The target is a P27-family phage terminase small subunit from Lactobacillales. The binder, a nanobody, engages a largely helical site that also takes in a short loop and strand. All structures and binding effects described here are computed predictions, not experimental measurements.

Target sequence: MVSKKELSNTPPDYLTKNARYMWRRLVPLLKENSITNSLDKTMIESFCINYHTLRMGYDSVAKDGVIYVTESGAIKKNPATQVIDVASKNLRAIGAELGLTPMSRAKLLESADDDGDSTSAIEAVKKGGFIK

Starting nanobody: QVQLQESGGGLVQAGGSLRLSCAASRSLPFVLSTNWYRQPPGMQRELVATITGGGKTYYADSVKGRFTISRDRARNTVYLQMNSLKPEDTGVYYCNAYLYDLEELRLVDYWGQGTQVTVSS

Co-folded model of the target and the binder:
């Protein structure tokens, strides 16, 4: 019988929406490149969660703007810009730990709305390589 | 790199109309907003209109009801329809795209070169 455990291509139940989408893009790529799945599960989950967080921050700013005027006339910075900054720092750090180049990471982070094809993102990461 | 190209400026009589275009050299992912600014003669650049990635619009008080910002995603182009123009609307109009750079993981601005609008009295 199989002696080696592998990361499931099915996202953990507690991951939702964009985090599940990213799991389905990232995990097959890591398995094809023989990245160990037992040690990296927490990093993979964190990457997916931070992508979801980045996406939520982006969606908020895209909806409401970077700066808005309150009913009292005050000019305020959308707090979602800080959410974007935090997620960006985490994605950069975790991506480096997973061996992703900036170009490969950028292709992986593209939403379905941009190109609509997760296979395309996986191929871009393969071509962009991993940091050796 | 992304290049933004403004067009549609020119000389027009007060009360007239112009439509400015801002064409991007390619489709822009993760666009937060596309903006029109203007710089009147001898004055600082000021925000005129904004369209967010989600389609919400904002206008400076001085142009509300007269100017309309819109977007054609298929052509990678944002427009500024300017009606009921006044001499005070004279200036250089700049297009600005504010987006999230996926490679650098940071917010960045792109600017066009500007297009002159002159409204004669």

Numbering is sequential along each chain and follows no antibody scheme. Initially, CDR1 lies against target Tyr58, CDR2 hydrogen-bonds to the backbone of target Ala62 and Asp64, and CDR3 covers the helices bearing target Ser88 and Arg105. Each mutant derives from the parent sequence, the best design at that point.

## Mutant 1: Phe30Tyr

Phe30Tyr adds a hydroxyl to a CDR1 ring that rests against target Arg55 and Tyr58. The mutant scores above the starting design and becomes the parent sequence. Tyr30 keeps both contacts and hydrogen-bonds to the backbone of target Leu109, while binder Lys56 gains a salt bridge to target Asp64. These added polar interactions probably account for the improvement.

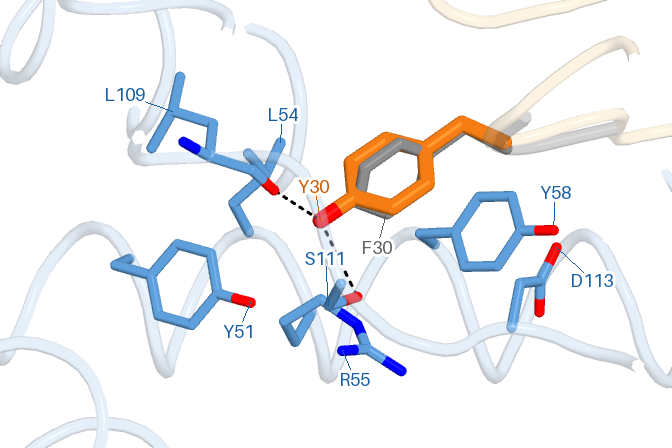
Phe30Tyr, with the old side chain gray, the new one orange, and target residues including Arg55, Tyr58 and Leu109 blue. Only one of the repeated predictions is pictured each time, with dashes for its possible hydrogen bonds; only those that persist from model to model count as bonds in the text.

## Mutant 2: Leu107Arg

Leu107Arg places a charge where a CDR3 leucine contacts target Ile84. A large loss of affinity is predicted, and the substitution is dropped. No reliable binding mode emerges. In this sequence context, the nonpolar contact made by leucine may be hard to replace.

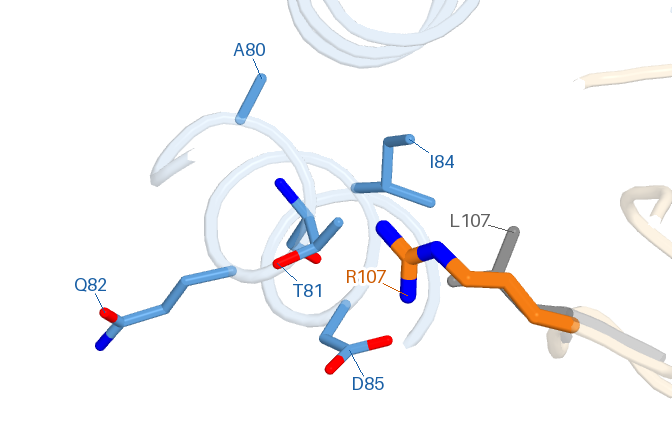
Leu107Arg overlaid on the parent pose, near target Thr81, Ile84 and Asp85.

## Mutant 3: Leu107Lys

Leu107Lys replaces the same leucine, beside target Ile84, with a different cationic residue. It scores far below the parent sequence, which is retained. The nanobody again cannot be placed with confidence, suggesting that this background tolerates a long, charged side chain here poorly.

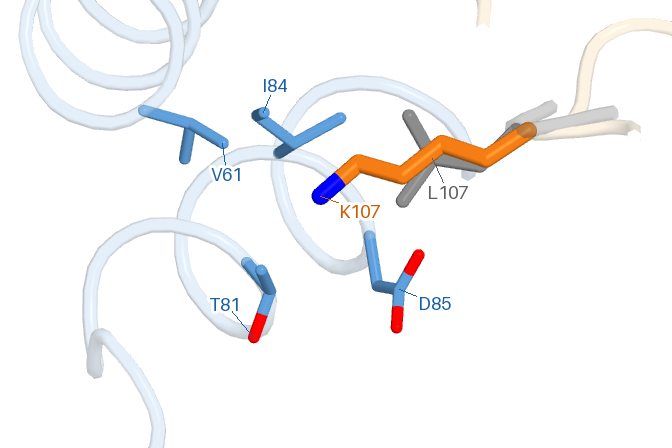
Leu107Lys overlaid on the parent pose, with target Val61, Ile84 and Asp85.

## Mutant 4: Tyr58Arg

Tyr58Arg alters the binder's own Tyr58, a CDR2 residue hydrogen-bonded to the backbone of target Asp64. Predicted affinity is essentially unchanged, so tyrosine stays. Arginine bonds instead to the backbone of target Ile67, apparently trading one interaction for another of similar value.

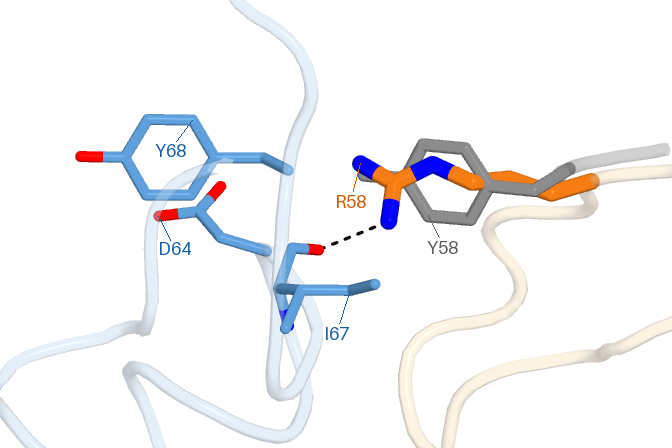
Binder Tyr58Arg beside target Asp64, Ile67 and Tyr68.

## Mutant 5: Tyr30Ser, Lys56Tyr, Tyr58Gln, Leu105Ile

These substitutions span all three CDRs. In the parent sequence, Tyr30 contacts target Arg55, Tyr58 and Leu109, while binder Lys56 and Tyr58 engage target Asp64. Binder Leu105 nestles among target Leu91, Arg92 and Arg105, its backbone bonded to Ser88 and Arg92. The combination is expected to reduce affinity and is discarded. Its pose is uncertain. Removing the ring at position 30 or the charge at 56 could contribute, but neither effect is isolated.

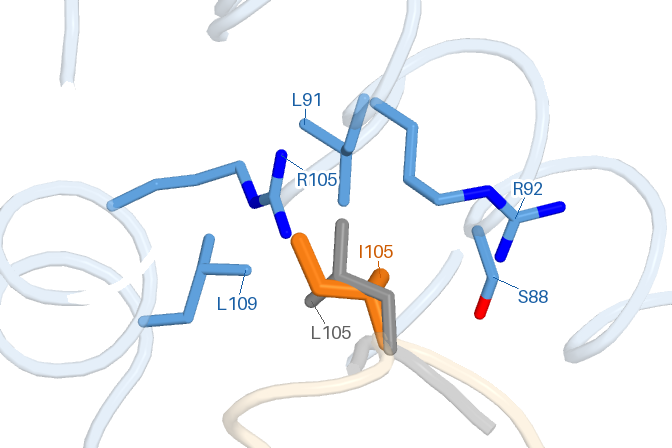
Leu105Ile among target Ser88, Leu91, Arg92 and Arg105.

## Mutant 6: Tyr30Ile, Tyr58Asn, Glu104Trp, Leu105Phe

Binder Tyr30, Tyr58 and Leu105, with the contacts just described, change together with Glu104, which only grazes target Arg92. The result is a large predicted loss, and the parent sequence stands. With no dependable pose, crowding by the new CDR3 aromatics and loss of the tyrosine contacts both remain conjectures.

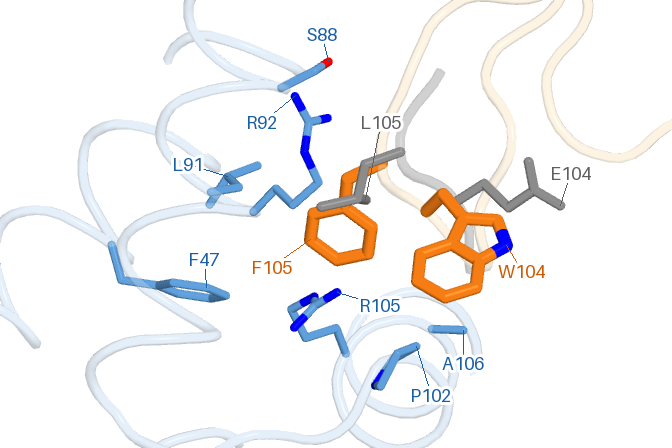
Leu105Phe and Glu104Trp near target Leu91, Arg92, Pro102 and Arg105.

## Mutant 7: Tyr98Leu

Tyr98Leu shrinks a CDR3 side chain that leans on target Val66. This mutant scores far above the parent sequence and replaces it. Leucine still contacts Val66, binder Thr52 gains a hydrogen bond to the backbone of target Lys63, and binder Tyr100 now meets target Tyr58. Hydrogen bonds from binder Tyr30 to target Leu109 and from binder Val31 to target Tyr58 are lost. The smaller residue may let neighboring loops settle better, although the contacts do not explain so large an effect.

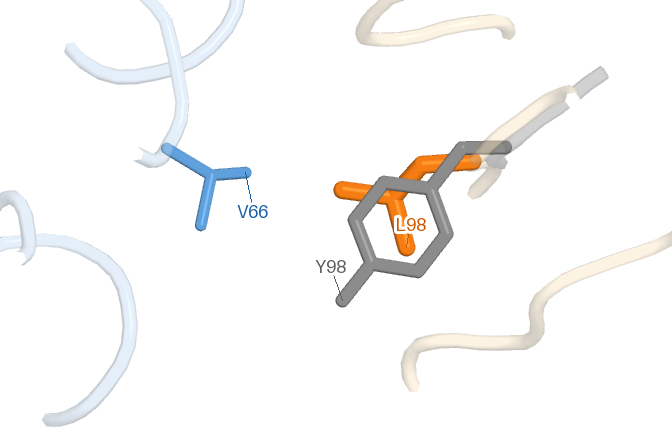
Tyr98Leu next to target Val66.

## Mutant 8: Tyr30Lys, Gly53Tyr, Gly54Ser, Leu105Asn

Among the residues replaced, Tyr30 now touches target Tyr58 and bonds to the Ser111 backbone. Both glycines make main-chain hydrogen bonds with target Ala62, and binder Leu105 contacts target Leu91, Arg92, Arg105 and Leu109. The mutant scores about level with the parent sequence and is not adopted. Lys30 keeps contact with target Tyr58 and forms a salt bridge to target Asp114. The bonds to Ala62 persist, and binder Ser54 also engages target Lys63. Asn105 hydrogen-bonds to target Arg105 but leaves both target leucines. New polar interactions may offset lost nonpolar packing.

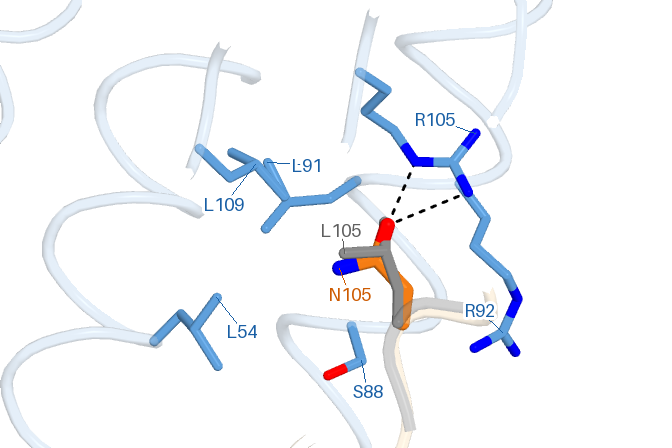
Leu105Asn with target Ser88, Leu91, Arg92, Arg105 and Leu109.

## Mutant 9: Thr34Leu, Glu103Leu, Glu104Leu, Leu107Arg

Binder Thr34 has no persistent target contact, Glu103 bonds through its backbone to target Arg105, Glu104 brushes target Arg92 and Arg105, and Leu107 rests on target Ile84. Together, the substitutions are expected to enhance affinity, and all four enter the parent sequence.

Leu103 keeps the backbone bond and adds nonpolar contact with target Pro102 and Met103. Arg107 lies along target Ile84 and forms a salt bridge to Asp85, whereas binder Leu34 and Leu104 make little or no contact. Binder Leu102 reaches target Leu109, although Leu98 loosens from target Val66 and Leu105 loses its bond to target Ser88. The added packing and salt bridge plausibly help, but no single substitution can be credited. Given the predicted loss in mutant 2, the effect of Arg107 appears to depend on the surrounding sequence.

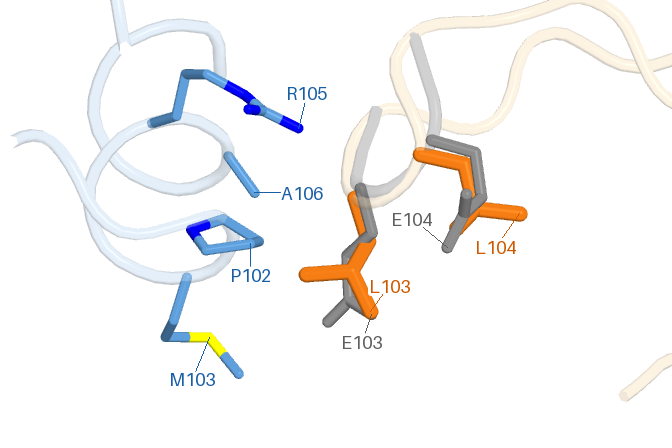
Glu103Leu and Glu104Leu beside target Pro102, Met103, Arg105 and Ala106.

## Mutant 10: Tyr30Gly, Val31Ile, Leu98Tyr, Leu104Gly

Before substitution, the Tyr30 ring and Val31 backbone engage target Tyr58. Binder Leu98 only skims target Val66, as Leu104 does target Arg92 and Arg105. Predicted affinity falls sharply, and the set is rejected. The nanobody shifts, and Gly30 scarcely reaches target Tyr58, although Ile31 keeps its backbone bond and Tyr98 contacts target Val66. Removing the side chain at 30 and reversing Tyr98Leu are both plausible causes.

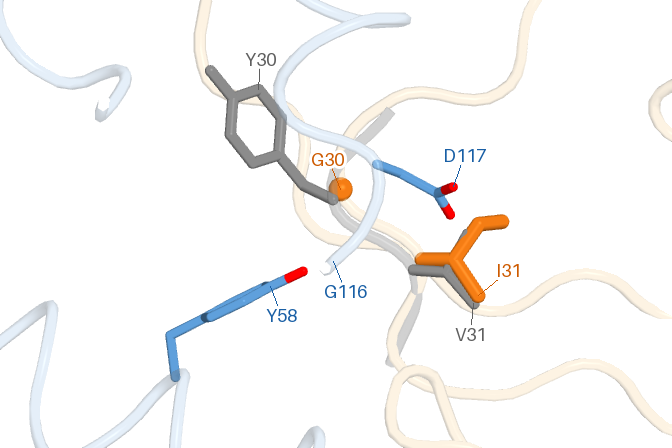
Tyr30Gly and Val31Ile near target Tyr58, Gly116 and Asp117, with the parent overlaid on the new pose.

## Mutant 11: Tyr58Ser

Tyr58Ser removes a CDR2 ring that now lies against target Asp64 and Tyr68 while bonding to the Asp64 backbone. The mutant scores far below the parent sequence and is set aside. Serine makes no lasting contact, and bonds from binder Thr52, Gly53 and Lys56 to target Lys63, Ala62 and Asp64, respectively, disappear. Since arginine is tolerated in mutant 4, this position probably needs enough length to reach the target and brace CDR2.

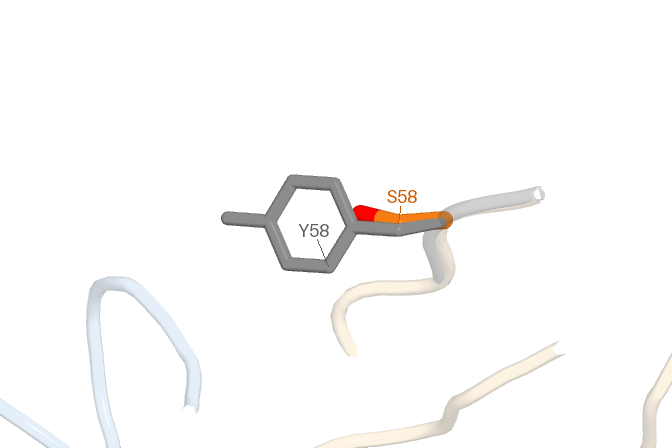
Binder Tyr58Ser, with the parent overlaid on the new pose and no target residue near enough to draw.

## Mutant 12: Thr52Leu

Thr52Leu replaces a CDR2 residue that hydrogen-bonds to the backbone of target Ala62 and Lys63 and touches Lys63 and Gly65. A loss is predicted, so threonine is kept. Leucine contacts target Asp64 and Gly65 in a shifted pose, and binder Gly53, Lys56 and Tyr58 lose polar interactions. Extra CDR1 contacts do not compensate, suggesting that the small, hydroxyl-bearing side chain holds CDR2 in register.

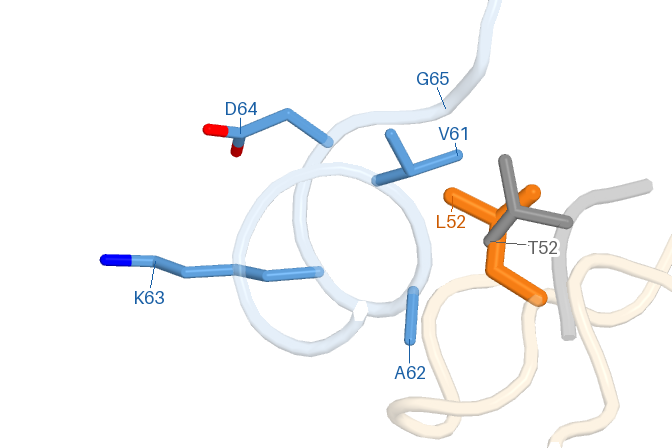
Thr52Leu alongside target Val61 through Gly65.

## Mutant 13: Gly53Phe, Leu103Asp, Leu105Glu, Arg107Ser

Binder Gly53 bonds to target Ala62, Leu103 covers target Pro102 and Met103, Leu105 sits among target Leu91, Arg92, Arg105 and Leu109, and Arg107 pairs with target Asp85. Replacing all four is expected to reduce affinity greatly, leaving the parent sequence in place. No trustworthy pose is obtained. Carboxylates may suit these partly nonpolar surfaces poorly despite the nearby target arginines, though the other substitutions could also be responsible.

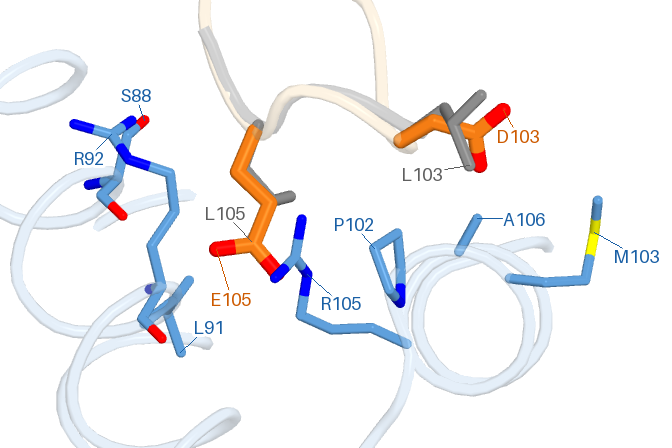
Leu105Glu and Leu103Asp overlaid on the parent pose, near target Leu91, Arg92, Pro102, Met103 and Arg105.

## Mutant 14: Arg107Asn

Arg107Asn shortens and neutralizes the side chain that engages target Ile84 and Asp85. It scores below the parent sequence and is not carried forward. Asparagine forms no salt bridge and hardly reaches Ile84, while binder Tyr30 gains contact with target Ser111. Arginine's reach and charge therefore seem useful in this background.

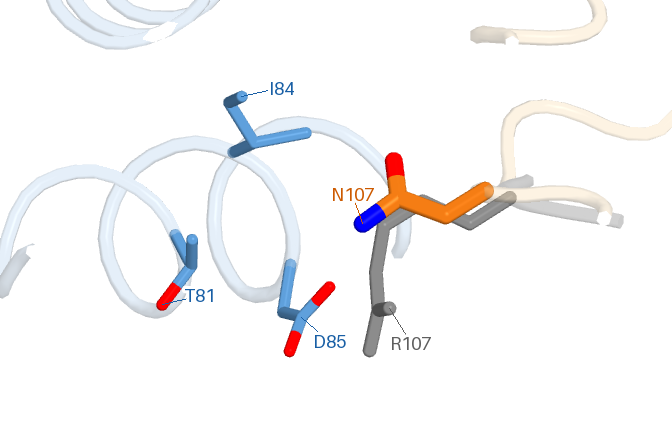
Arg107Asn near target Thr81, Ile84 and Asp85.

## Mutant 15: Tyr30Arg

Tyr30Arg exchanges the ring lying against target Tyr58 for a flexible cation. The predicted loss is large, and tyrosine remains. The binding mode is unresolved. Lost aromatic packing may matter, but charge alone is a doubtful explanation, since lysine is tolerated here alongside the other substitutions of mutant 8.

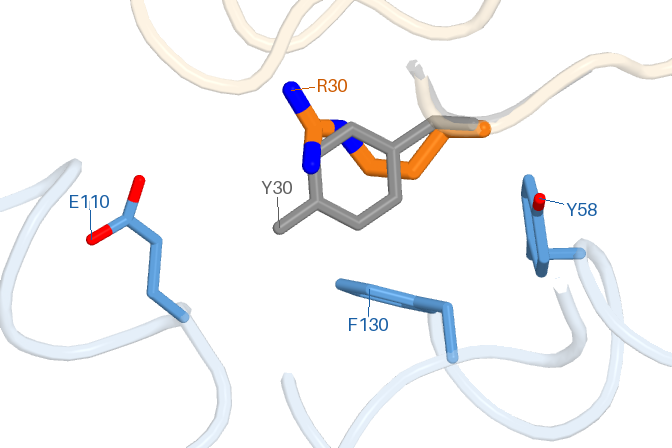
Tyr30Arg overlaid on the parent pose, with target Tyr58, Glu110 and Phe130.

## Resulting design and target preferences

The best design is mutant 9, which scores far above the starting nanobody and has a confidently modelled interface. It carries Phe30Tyr, Thr34Leu, Tyr98Leu, Glu103Leu, Glu104Leu and Leu107Arg.

Final sequence: QVQLQESGGGLVQAGGSLRLSCAASRSLPYVLSLNWYRQPPGMQRELVATITGGGKTYYADSVKGRFTISRDRARNTVYLQMNSLKPEDTGVYYCNALLYDLLLLRRVDYWGQGTQVTVSS

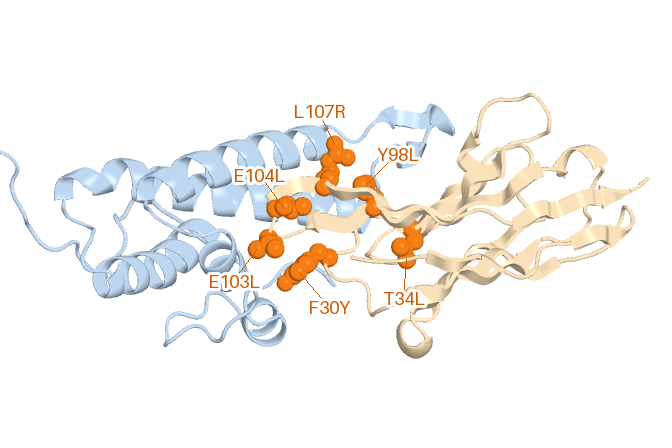
The final complex, with the target pale blue, the binder pale orange, and side chains that differ from the start as orange spheres.

The predictions favor a binder that engages this target through all three CDRs. In CDR1, tyrosine is preferred at position 30, joining Leu32 against target Tyr58. CDR2 follows target Ala62 to Gly65, with a small hydrogen-bonding threonine at 52, backbone bonds from 53 and 54, a lysine at 56 for target Asp64, and a long side chain capable of hydrogen bonding at 58.

In CDR3, the predictions favor leucine over tyrosine at 98, with Tyr100 and leucines at 102, 103 and 105 covering the target helices, although those four are never varied individually. Arginine at 107 suits target Asp85, but only in the later sequence context. Changes to avoid are a short side chain at binder position 58, leucine at 52, arginine at 30 and, less certainly, very small residues at 30 or acidic residues at both 103 and 105.